Substitutions in a minibinder against an Aphanomyces astaci protein

The target is the U2A'/phosphoprotein 32 family A C-terminal domain-containing protein of Aphanomyces astaci.

Target sequence: MSSDDEDAGSDNGGDDKQSSLLKAFFSKYEVDVDDDDDEAVEEIDLSEKQLTKVPGELCVIPQLQESLRTLCLEKNQLKGLPDAIGLLHNLHELYLRENELESLPAALAKLTHLDSLYLEDNALSESGFPNEMHALARLKGLCLQRNKLTVASIPSKSLHPSRPVVI

Starting binder: MSEEEILALPPPGGEFLVISPEIIERLKNGEEIEVENLPEEYKKSAYLAGNLEDGVAIILLPNGVLKAYKNVSEKEAIRILRELS

A model of the two together, with the target as the first chain:
């Protein structure tokens, strides 16, 4: 009997398959979790994993879409985020410091619970910010130090009386 | 030799603040500095405007004033922000 037949034989195969996918993901990326714990996974630390892309599995496992609150991707080699990041709709904190990000996807705006976004030490310029980010109504922390922003590009857009510029 | 800091205010405004080295030093020395022409929507909550090196968080207080919090991690800065909001 092939392994494919086992996957086809369960009416609850979605839940069993999703649990197997989650465990495979944790093993593949060496994520420290307690497999015997019944608690939902709310935090995943993928820092310093030499990632060039966000793992596609992360964003499409329904258990994580529902439970994940904090995602740390610091100190990798990411040049962008996939549109699928918006499927993690319950995220509150997203740590992206020390990557190679050049832009953010419009789909980031789907993270309507996001309150903290850490983007220090990347390669973001003004053009790397989608207009859709205005939809992030809960965002209270947005950290952009040490990116590609320049004073020359900022003053031309920030001199309007309704846009404060602190000297 | 100017080492200006560019900080972002989150939505609703999405504006950038340019803060001179002199202002940064005053903040690090404990001075609270009012932001002129701050839209009223920014006066209803605290906002994390940025993290500087060496564990300094710059928080925009609900009254429209910038304050530096020294020796704080990113997670501690968020805890402070939530307590202020």
């Amino acid at each position: 009997m092939s392994s494919d037949d086992e996957d086809a034989g369960s009416d609850n195969g979605g839940d069993d398959k999703q649990s197997s996918l989650l465990k495979a993901f944790f093993s593949k990326y060496e994520v420290d979790v307690d497999d015997d714990d019944d608690e939902a996974v709310e935090e995943i630390d993928l820092s310093e994993k030499q990632l060039t892309k966000v793992p596609g599995e992360l964003c499409v496992i329904p258990q994580l879409q529902e439970s994940l609150r904090t995602l740390c991707l610091e100190k990798n080699q990411l040049k962008g985020l996939p549109d699928a990041i918006g499927l993690l709709h319950n995220l509150h904190e997203l740590y992206l410091r020390e990557n190679e990000l050049e832009s953010l996807p419009a789909a980031l705006a789907k993270l309507t619970h996001l309150d903290s976004l850490y983007l220090e030490d990347n390669a973001l310029s003004e053009s790397g910010f989608p207009n859709e980010m205005h939809a992030l109504a809960r965002l209270k922390g947005l950290c952009l130090q040490r990116n590609k922003l320049t004073v020359a590009s900022i003053p031309s857009k920030s001199l309007h009386p309704s846009r404060p510029v602190v000297i | 030799m100017s080492e200006e800091e560019i900080l972002a205010l989150p939505p609703p405004g999405g504006e950038f603040l340019v803060i001179s080295p002199e202002i940064i030093e005053r903040l690090k020395n404990g001075e609270e500095i009012e932001v002129e022409n701050l839209p009223e929507e920014y006066k209803k909550s605290a906002y994390l405007a940025g993290n500087l090196e060496d564990g300094v968080a710059i928080i925009l207080l609900p009254n429209g004033v910038l304050k530096a919090y020294k020796n704080v991690s990113e997670k501690e800065a968020i805890r402070i922000l939530r307590e202020l909001s």

All structures and binding outcomes here come from computational prediction, not measurement.

The first variant carries P10->V and F16->H. Binder loop residue P10 lies against target L139, K140, G141 and L142, and strand residue F16 against target I154. The predicted effect is negative, so the starting binder remains the working design. No reliable binding pose emerges. A looser loop or a more polar neighbor for I154 could be responsible.

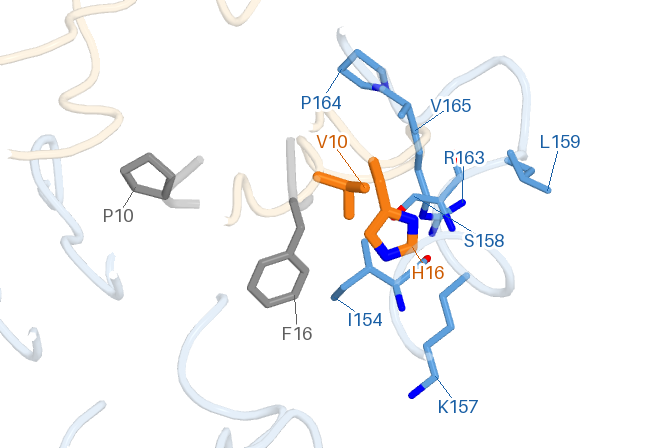
P10->V and F16->H overlaid on the earlier pose near target I154, R163 and P164, with old side chains gray, new ones orange and target residues blue. In every panel, a dashed line is a polar contact in that particular model; the text follows the consensus of the predictions, so the two can differ.

Next, P10->Q is paired with L66->Y. P10 has the same contacts, while binder L66, on a strand, makes no consistent contact with the target. The pair underperforms in silico and is dropped. Placement is again uncertain. Both replacements of P10 give up its rigid ring, which may shape the loop, though neither is tested alone.

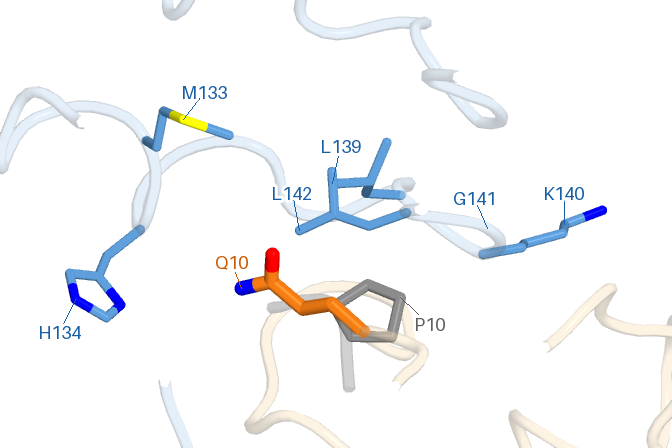
P10->Q beside target L139, K140, G141 and L142.

E15->P and E74->S replace two binder glutamates. E15, in a loop, forms a salt bridge with target R163. Binder E74, on the second helix, touches target Y95 and pairs with target R97, but also sits near the target's own E74. This variant outperforms in silico and becomes the working design. S74 rests against target Y95 and Y118, with a backbone hydrogen bond to the latter, and P15 grazes target P164. Binder K75 gains a salt bridge with target E43. Relief of charge repulsion and a closer fit to the tyrosines may outweigh the lost salt bridges, and the proline may also contribute.

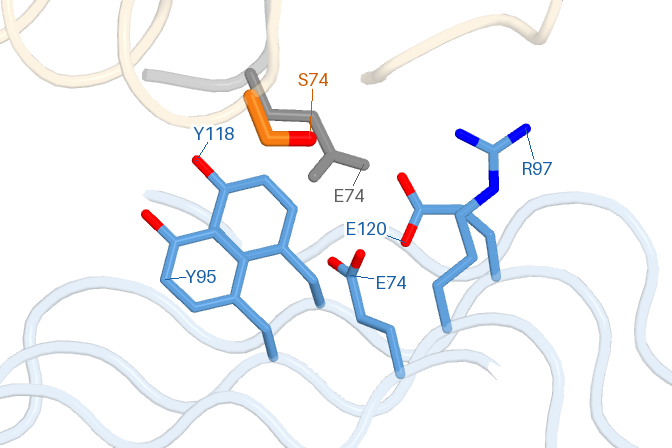
Binder E74->S among target E74, Y95, R97 and Y118.

L48->A comes with L66->F. Binder L48 lies against target Y118, G141 and C143, and its backbone hydrogen-bonds to those of target K140 and L142. L66 now brushes target I167. The predicted effect is strongly negative, and neither is kept. The model cannot place this binder reliably. Alanine probably leaves a gap beside the paired strands, although F66 may share the blame.

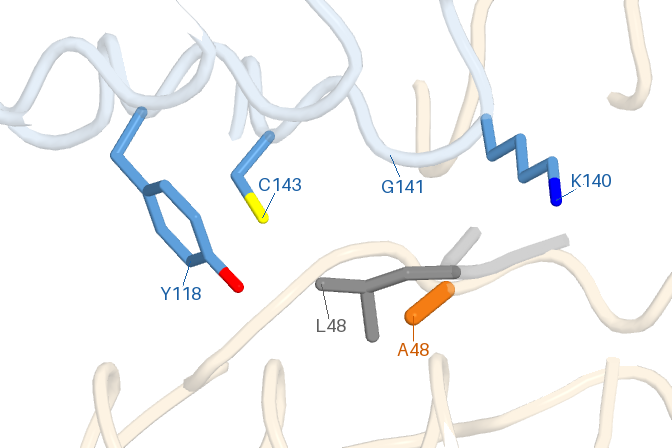
L48->A beside target Y118, K140, G141 and C143.

L7->Y and G50->L enlarge two binder strand residues. L7 touches target Q145, and G50 lightly meets target C143 and Q145. The variant underperforms badly in silico and is set aside. With no dependable pose to inspect, crowding around Q145 is only a plausible explanation.

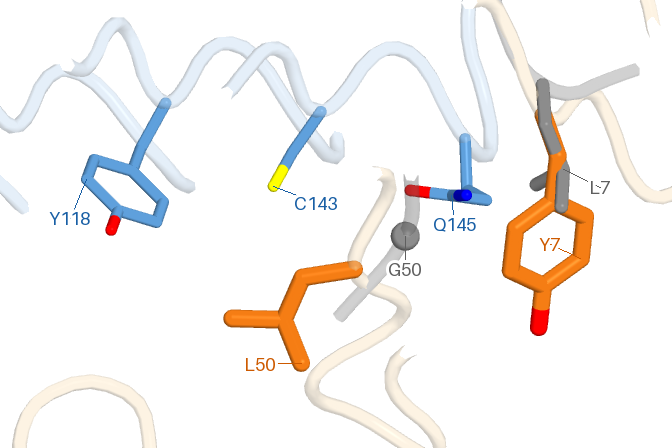
L7->Y and G50->L near target Y118, C143 and Q145.

The next substitutions, V35->L and A49->D, also fall on strands. Binder V35 contacts target I167, while A49 skims target L142 and Q145. The predicted effect is sharply negative, and the working design stands. The complex is poorly defined. Aspartate favors strands weakly and is costly to bury, which could unsettle the segment beside L48.

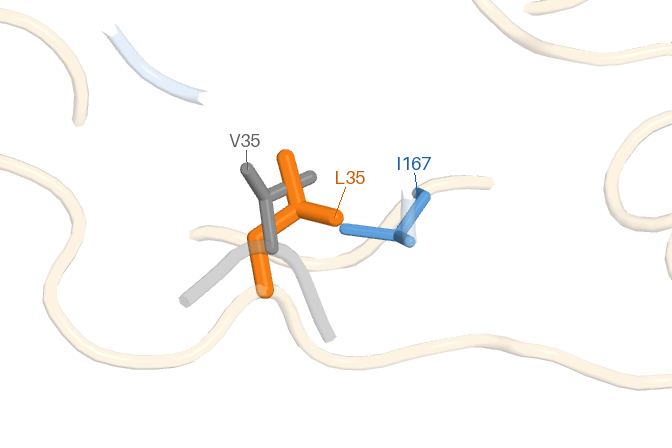
V35->L overlaid on the earlier pose near target I167.

P15->D is combined with L48->Y. Binder P15 has only its light contact with target P164, whereas L48 sits against target Y118, G141 and C143. In silico the pair underperforms by a wide margin and is discarded. No clear pose forms. Variants with a smaller and a larger residue at 48 both fare poorly, suggesting a space sized for leucine, though each carries a second change.

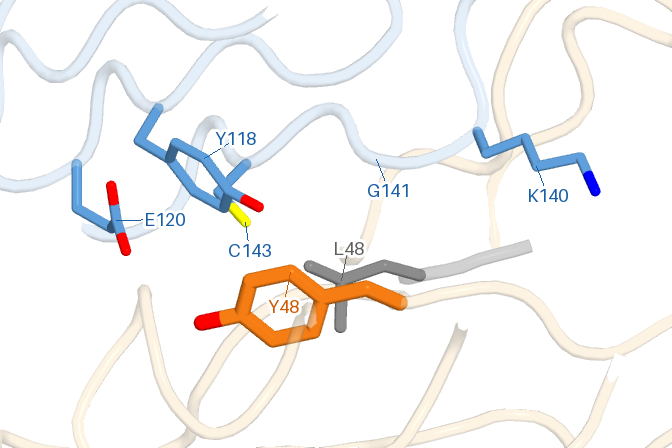
L48->Y among target Y118, E120, G141 and C143.

Y47->E and N51->K put charges on that same binder strand. Y47 lies along target K140, and N51 touches target Y118 and C143, with a backbone hydrogen bond to target Q145. The predicted effect is strongly negative, so both revert. Although target K140 and E120 offer opposite charges nearby, no trustworthy pose results. Close packing may matter more here than charge pairing.

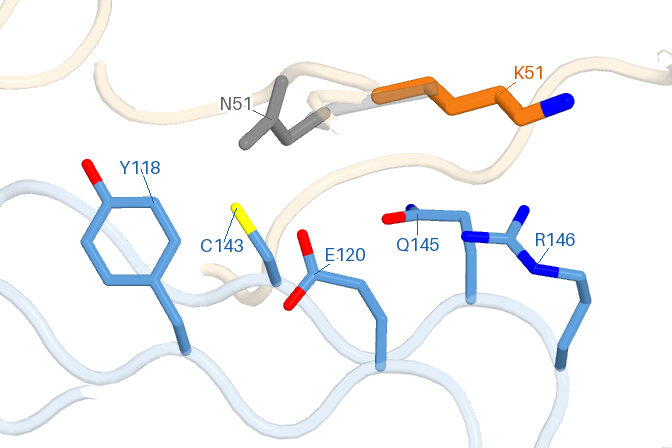
N51->K overlaid on the earlier pose near target Y118, E120, C143 and Q145.

I33->T and L66->R make two binder strand positions more polar. I33 has no lasting target contact, and L66 just reaches target I167. This variant heavily underperforms in silico and is not retained. Its placement is unresolved. Such sparse contacts do not explain the loss, but these residues may support the binder's own fold.

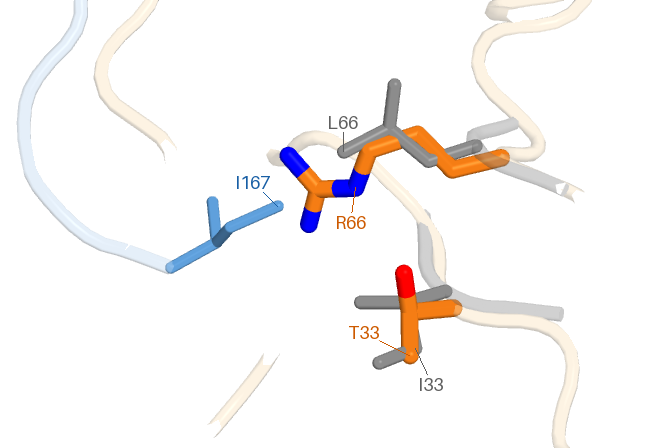
I33->T and L66->R overlaid on the earlier pose near target I167.

Another variant joins I33->P to G50->Q. Binder I33 is clear of the target, and G50 grazes target C143 and Q145. With a large negative predicted effect, the pair is dropped. There is no credible pose. Proline removes a backbone hydrogen-bond donor from a strand, and glutamine may need more room than position 50 offers.

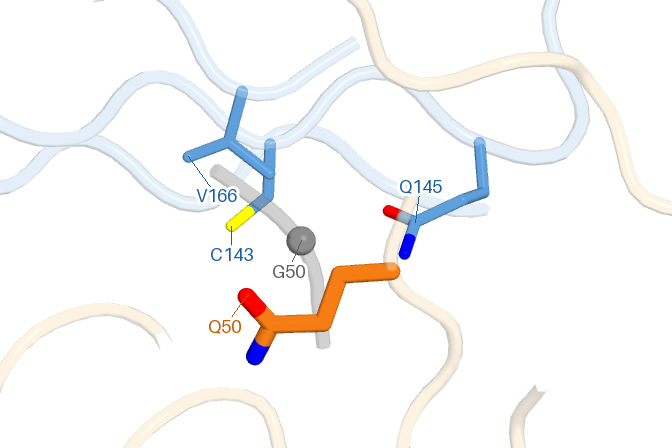
G50->Q near target C143 and Q145.

E41->V and A49->V introduce two valines. Binder E41 sits in a loop without consistent target contact, and A49 lightly touches target L142 and Q145. The predicted effect is positive, and both enter the working design. V49 makes a backbone hydrogen bond to target Q145, while V41 stays off the interface. Binder P12, S45 and N51 gain packing against target L139, K140 and E120, respectively. Valine favors strands and may steady this one, a preference aspartate lacks, but its share cannot be separated from that of V41.

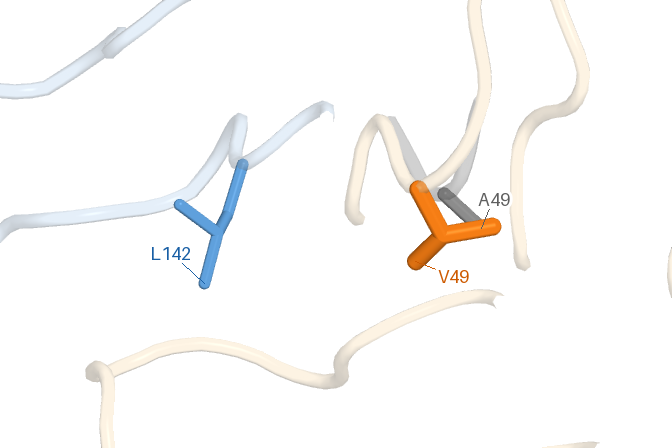
A49->V beside target L142.

I6->M is tried with R82->I. Binder strand residue I6 rests on target L149, T150 and I154 and has a backbone hydrogen bond to target Q145. Helix residue R82 forms salt bridges with target E93 and D115. The variant underperforms severely in silico and is left behind. The pose becomes uncertain. Isoleucine cannot pair with the acids, and flexible methionine may fit the hydrophobic patch less well.

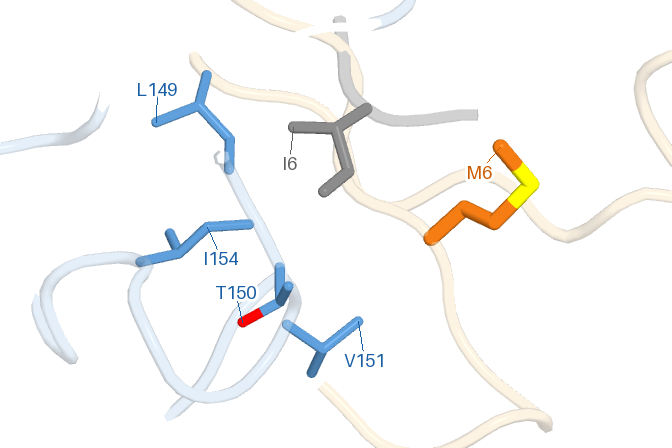
I6->M overlaid on the earlier pose near target L149, T150, V151 and I154.

G50->V and S74->W each add bulk. Binder G50 skims target C143 and Q145, while S74 nestles against target Y95 and Y118. Their predicted effect is strongly negative, and neither is adopted. No firm placement is found. Tryptophan may hold the helix away from the tyrosines, and leucine, glutamine and valine at 50 have all accompanied large losses, consistent with tight space.

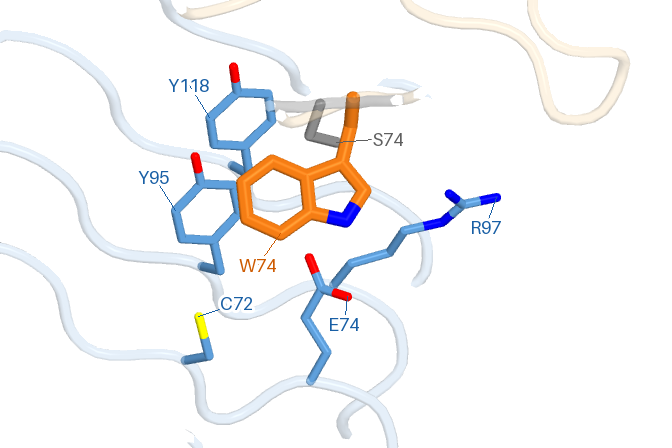
S74->W overlaid on the earlier pose near target E74, Y95, R97 and Y118.

With L7->E and F16->S, two hydrophobic binder residues become polar. L7 now only brushes target Q145, and F16 covers target I154. In silico this variant falls well short of the working design, which is unchanged. It lacks a reliable pose. Like histidine, serine may be too polar to stand in for F16, though E7 could also contribute.

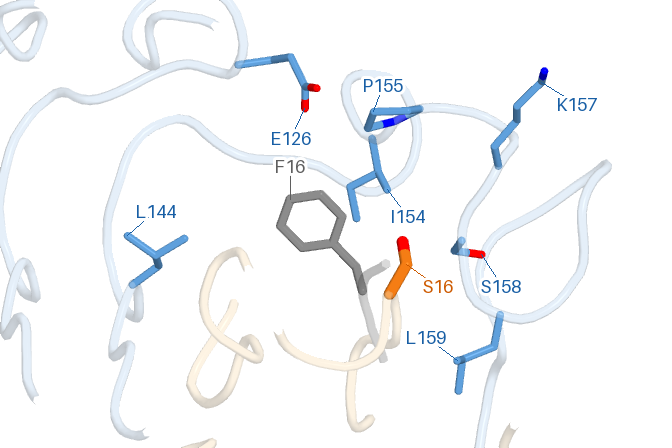
F16->S overlaid on the earlier pose near target L144, I154 and L159.

A8->Y and I78->S enlarge one side chain and shrink another. Binder A8, on the first strand, contacts target L142 and L144, while I78, on the second helix, contacts target S116 and Y118. The pair outperforms in silico and is carried into the working design. Y8 spreads over target L144, L149 and I154, and S78 hydrogen-bonds to target Y95 and Y118. Binder F16 and L38 gain contacts with target R163 and P164, respectively, and E36 pairs its backbone with target V165. Binder P12 loses target L139, and R82 loses target D115. Fuller hydrophobic coverage and a small polar partner for the tyrosines may both help.

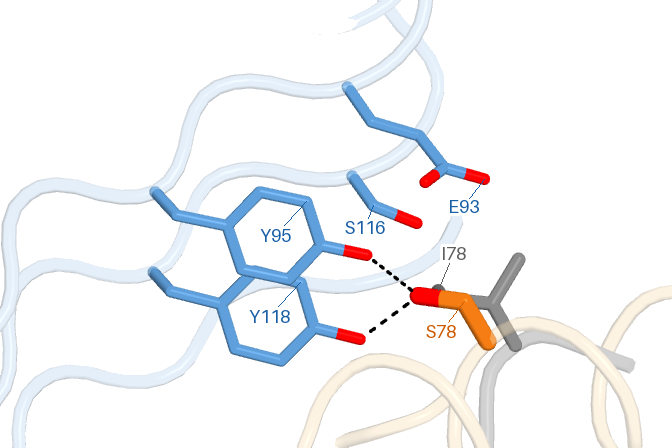
I78->S among target E93, Y95, S116 and Y118.

L9->F and G13->N alter a binder loop, where L9 grazes target P164 and G13 grazes target K157. The predicted effect is strongly negative, and the pair is discarded. F9 reaches target L142 and L144, and N13 makes a backbone hydrogen bond to target H160. However, the binder shifts, and I6 loses target Q145, T150 and V151. The new contacts seem to come at the expense of this anchor.

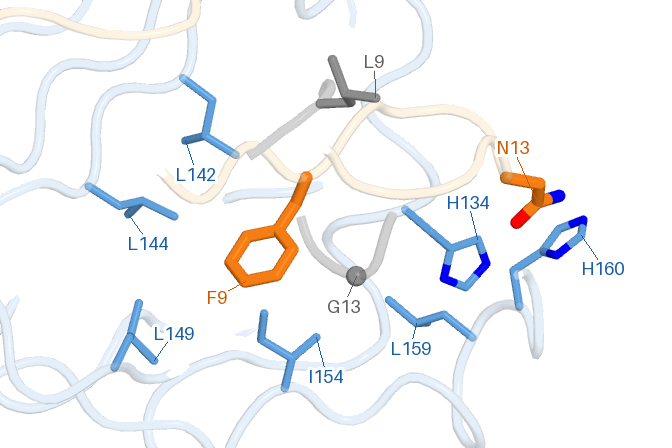
L9->F and G13->N near target L142, L144 and H160.

L66->Q accompanies S78->T. Binder L66 now rests on target V166, and S78 hydrogen-bonds to target Y95 and Y118. The variant underperforms substantially in silico, so both revert. Q66 leaves the interface, and T78 touches target E93 and keeps the bond to Y118 but not Y95. As the pose moves, binder P10 loses target G141, and P12 loses target M133 and L142. Either weaker hydrophobic packing or the altered hydrogen bonding could be the cause.

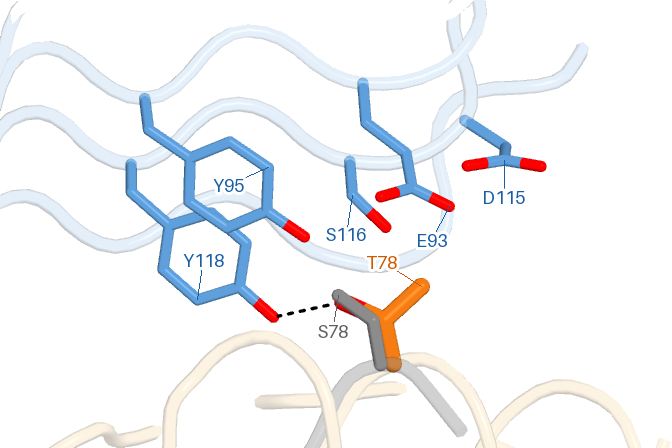
S78->T among target E93, Y95, S116 and Y118.

P11->L and N37->Y change two binder loops. P11 sits against target H134 and L136, while N37 lightly contacts target S162 through V165. The predicted effect is strongly negative, and neither is kept. L11 only skims target A137 and L139, and Y37 makes no stable contact. Binder P12 trades target M133 and L142 for H134, and P10 loses target G141. Despite new contacts from binder P15 and F16 to target V165 and P164, the proline loop appears less well seated.

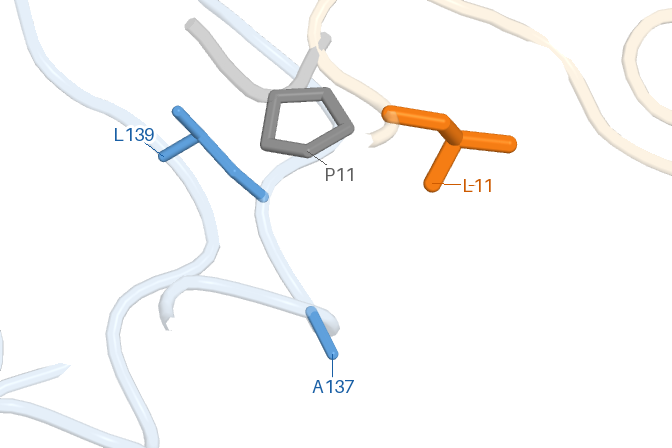
P11->L near target A137 and L139, with the earlier binder overlaid on the new pose.

The best design carries A8->Y, E15->P, E41->V, A49->V, E74->S and I78->S. It far outperforms the starting binder in silico, and its interface is predicted with confidence.

Final binder: MSEEEILYLPPPGGPFLVISPEIIERLKNGEEIEVENLPEVYKKSAYLVGNLEDGVAIILLPNGVLKAYKNVSSKEASRILRELS

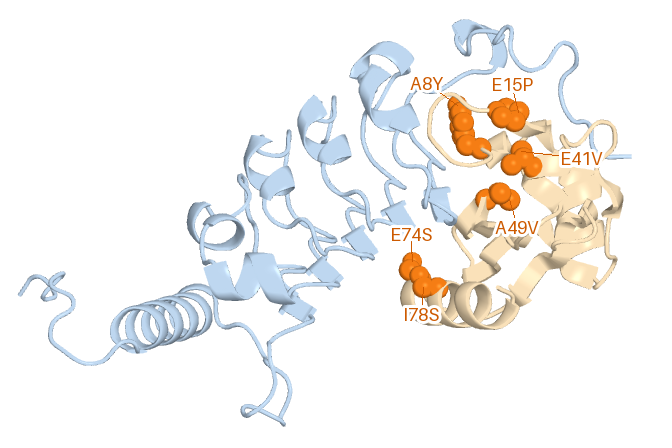
The final complex, with the target pale blue, the binder pale orange and side chains that differ from the start as orange spheres.

Since substitutions come in pairs, preferences at single positions remain inferences. The predictions favor a binder strand that pairs with the backbone of target K140 and L142, with Y47 along target K140, leucine at 48, valine at 49, glycine at 50 and N51 bonding to target E120. They favor hydrophobic and aromatic coverage of target L144, L149, V151 and I154 by binder I6, Y8 and F16, and prolines at 10 to 12 against target F129, M133, H134 and L136 through L142.

On the binder's second helix, small serines at 74 and 78 suit target Y95 and Y118, while K75 and R82 complement target E43 and E93. Target P164 through I167 take backbone bonds from binder E34 and E36 and nonpolar packing from residues including P15, I33, V35 and L66.

The predictions weigh against bulk at binder 50 or 74, an acid facing target E74, new charges along binder 47 to 51, polar replacements at 16, 33 or 66, and loop changes that gain contacts while dislodging I6 or the prolines.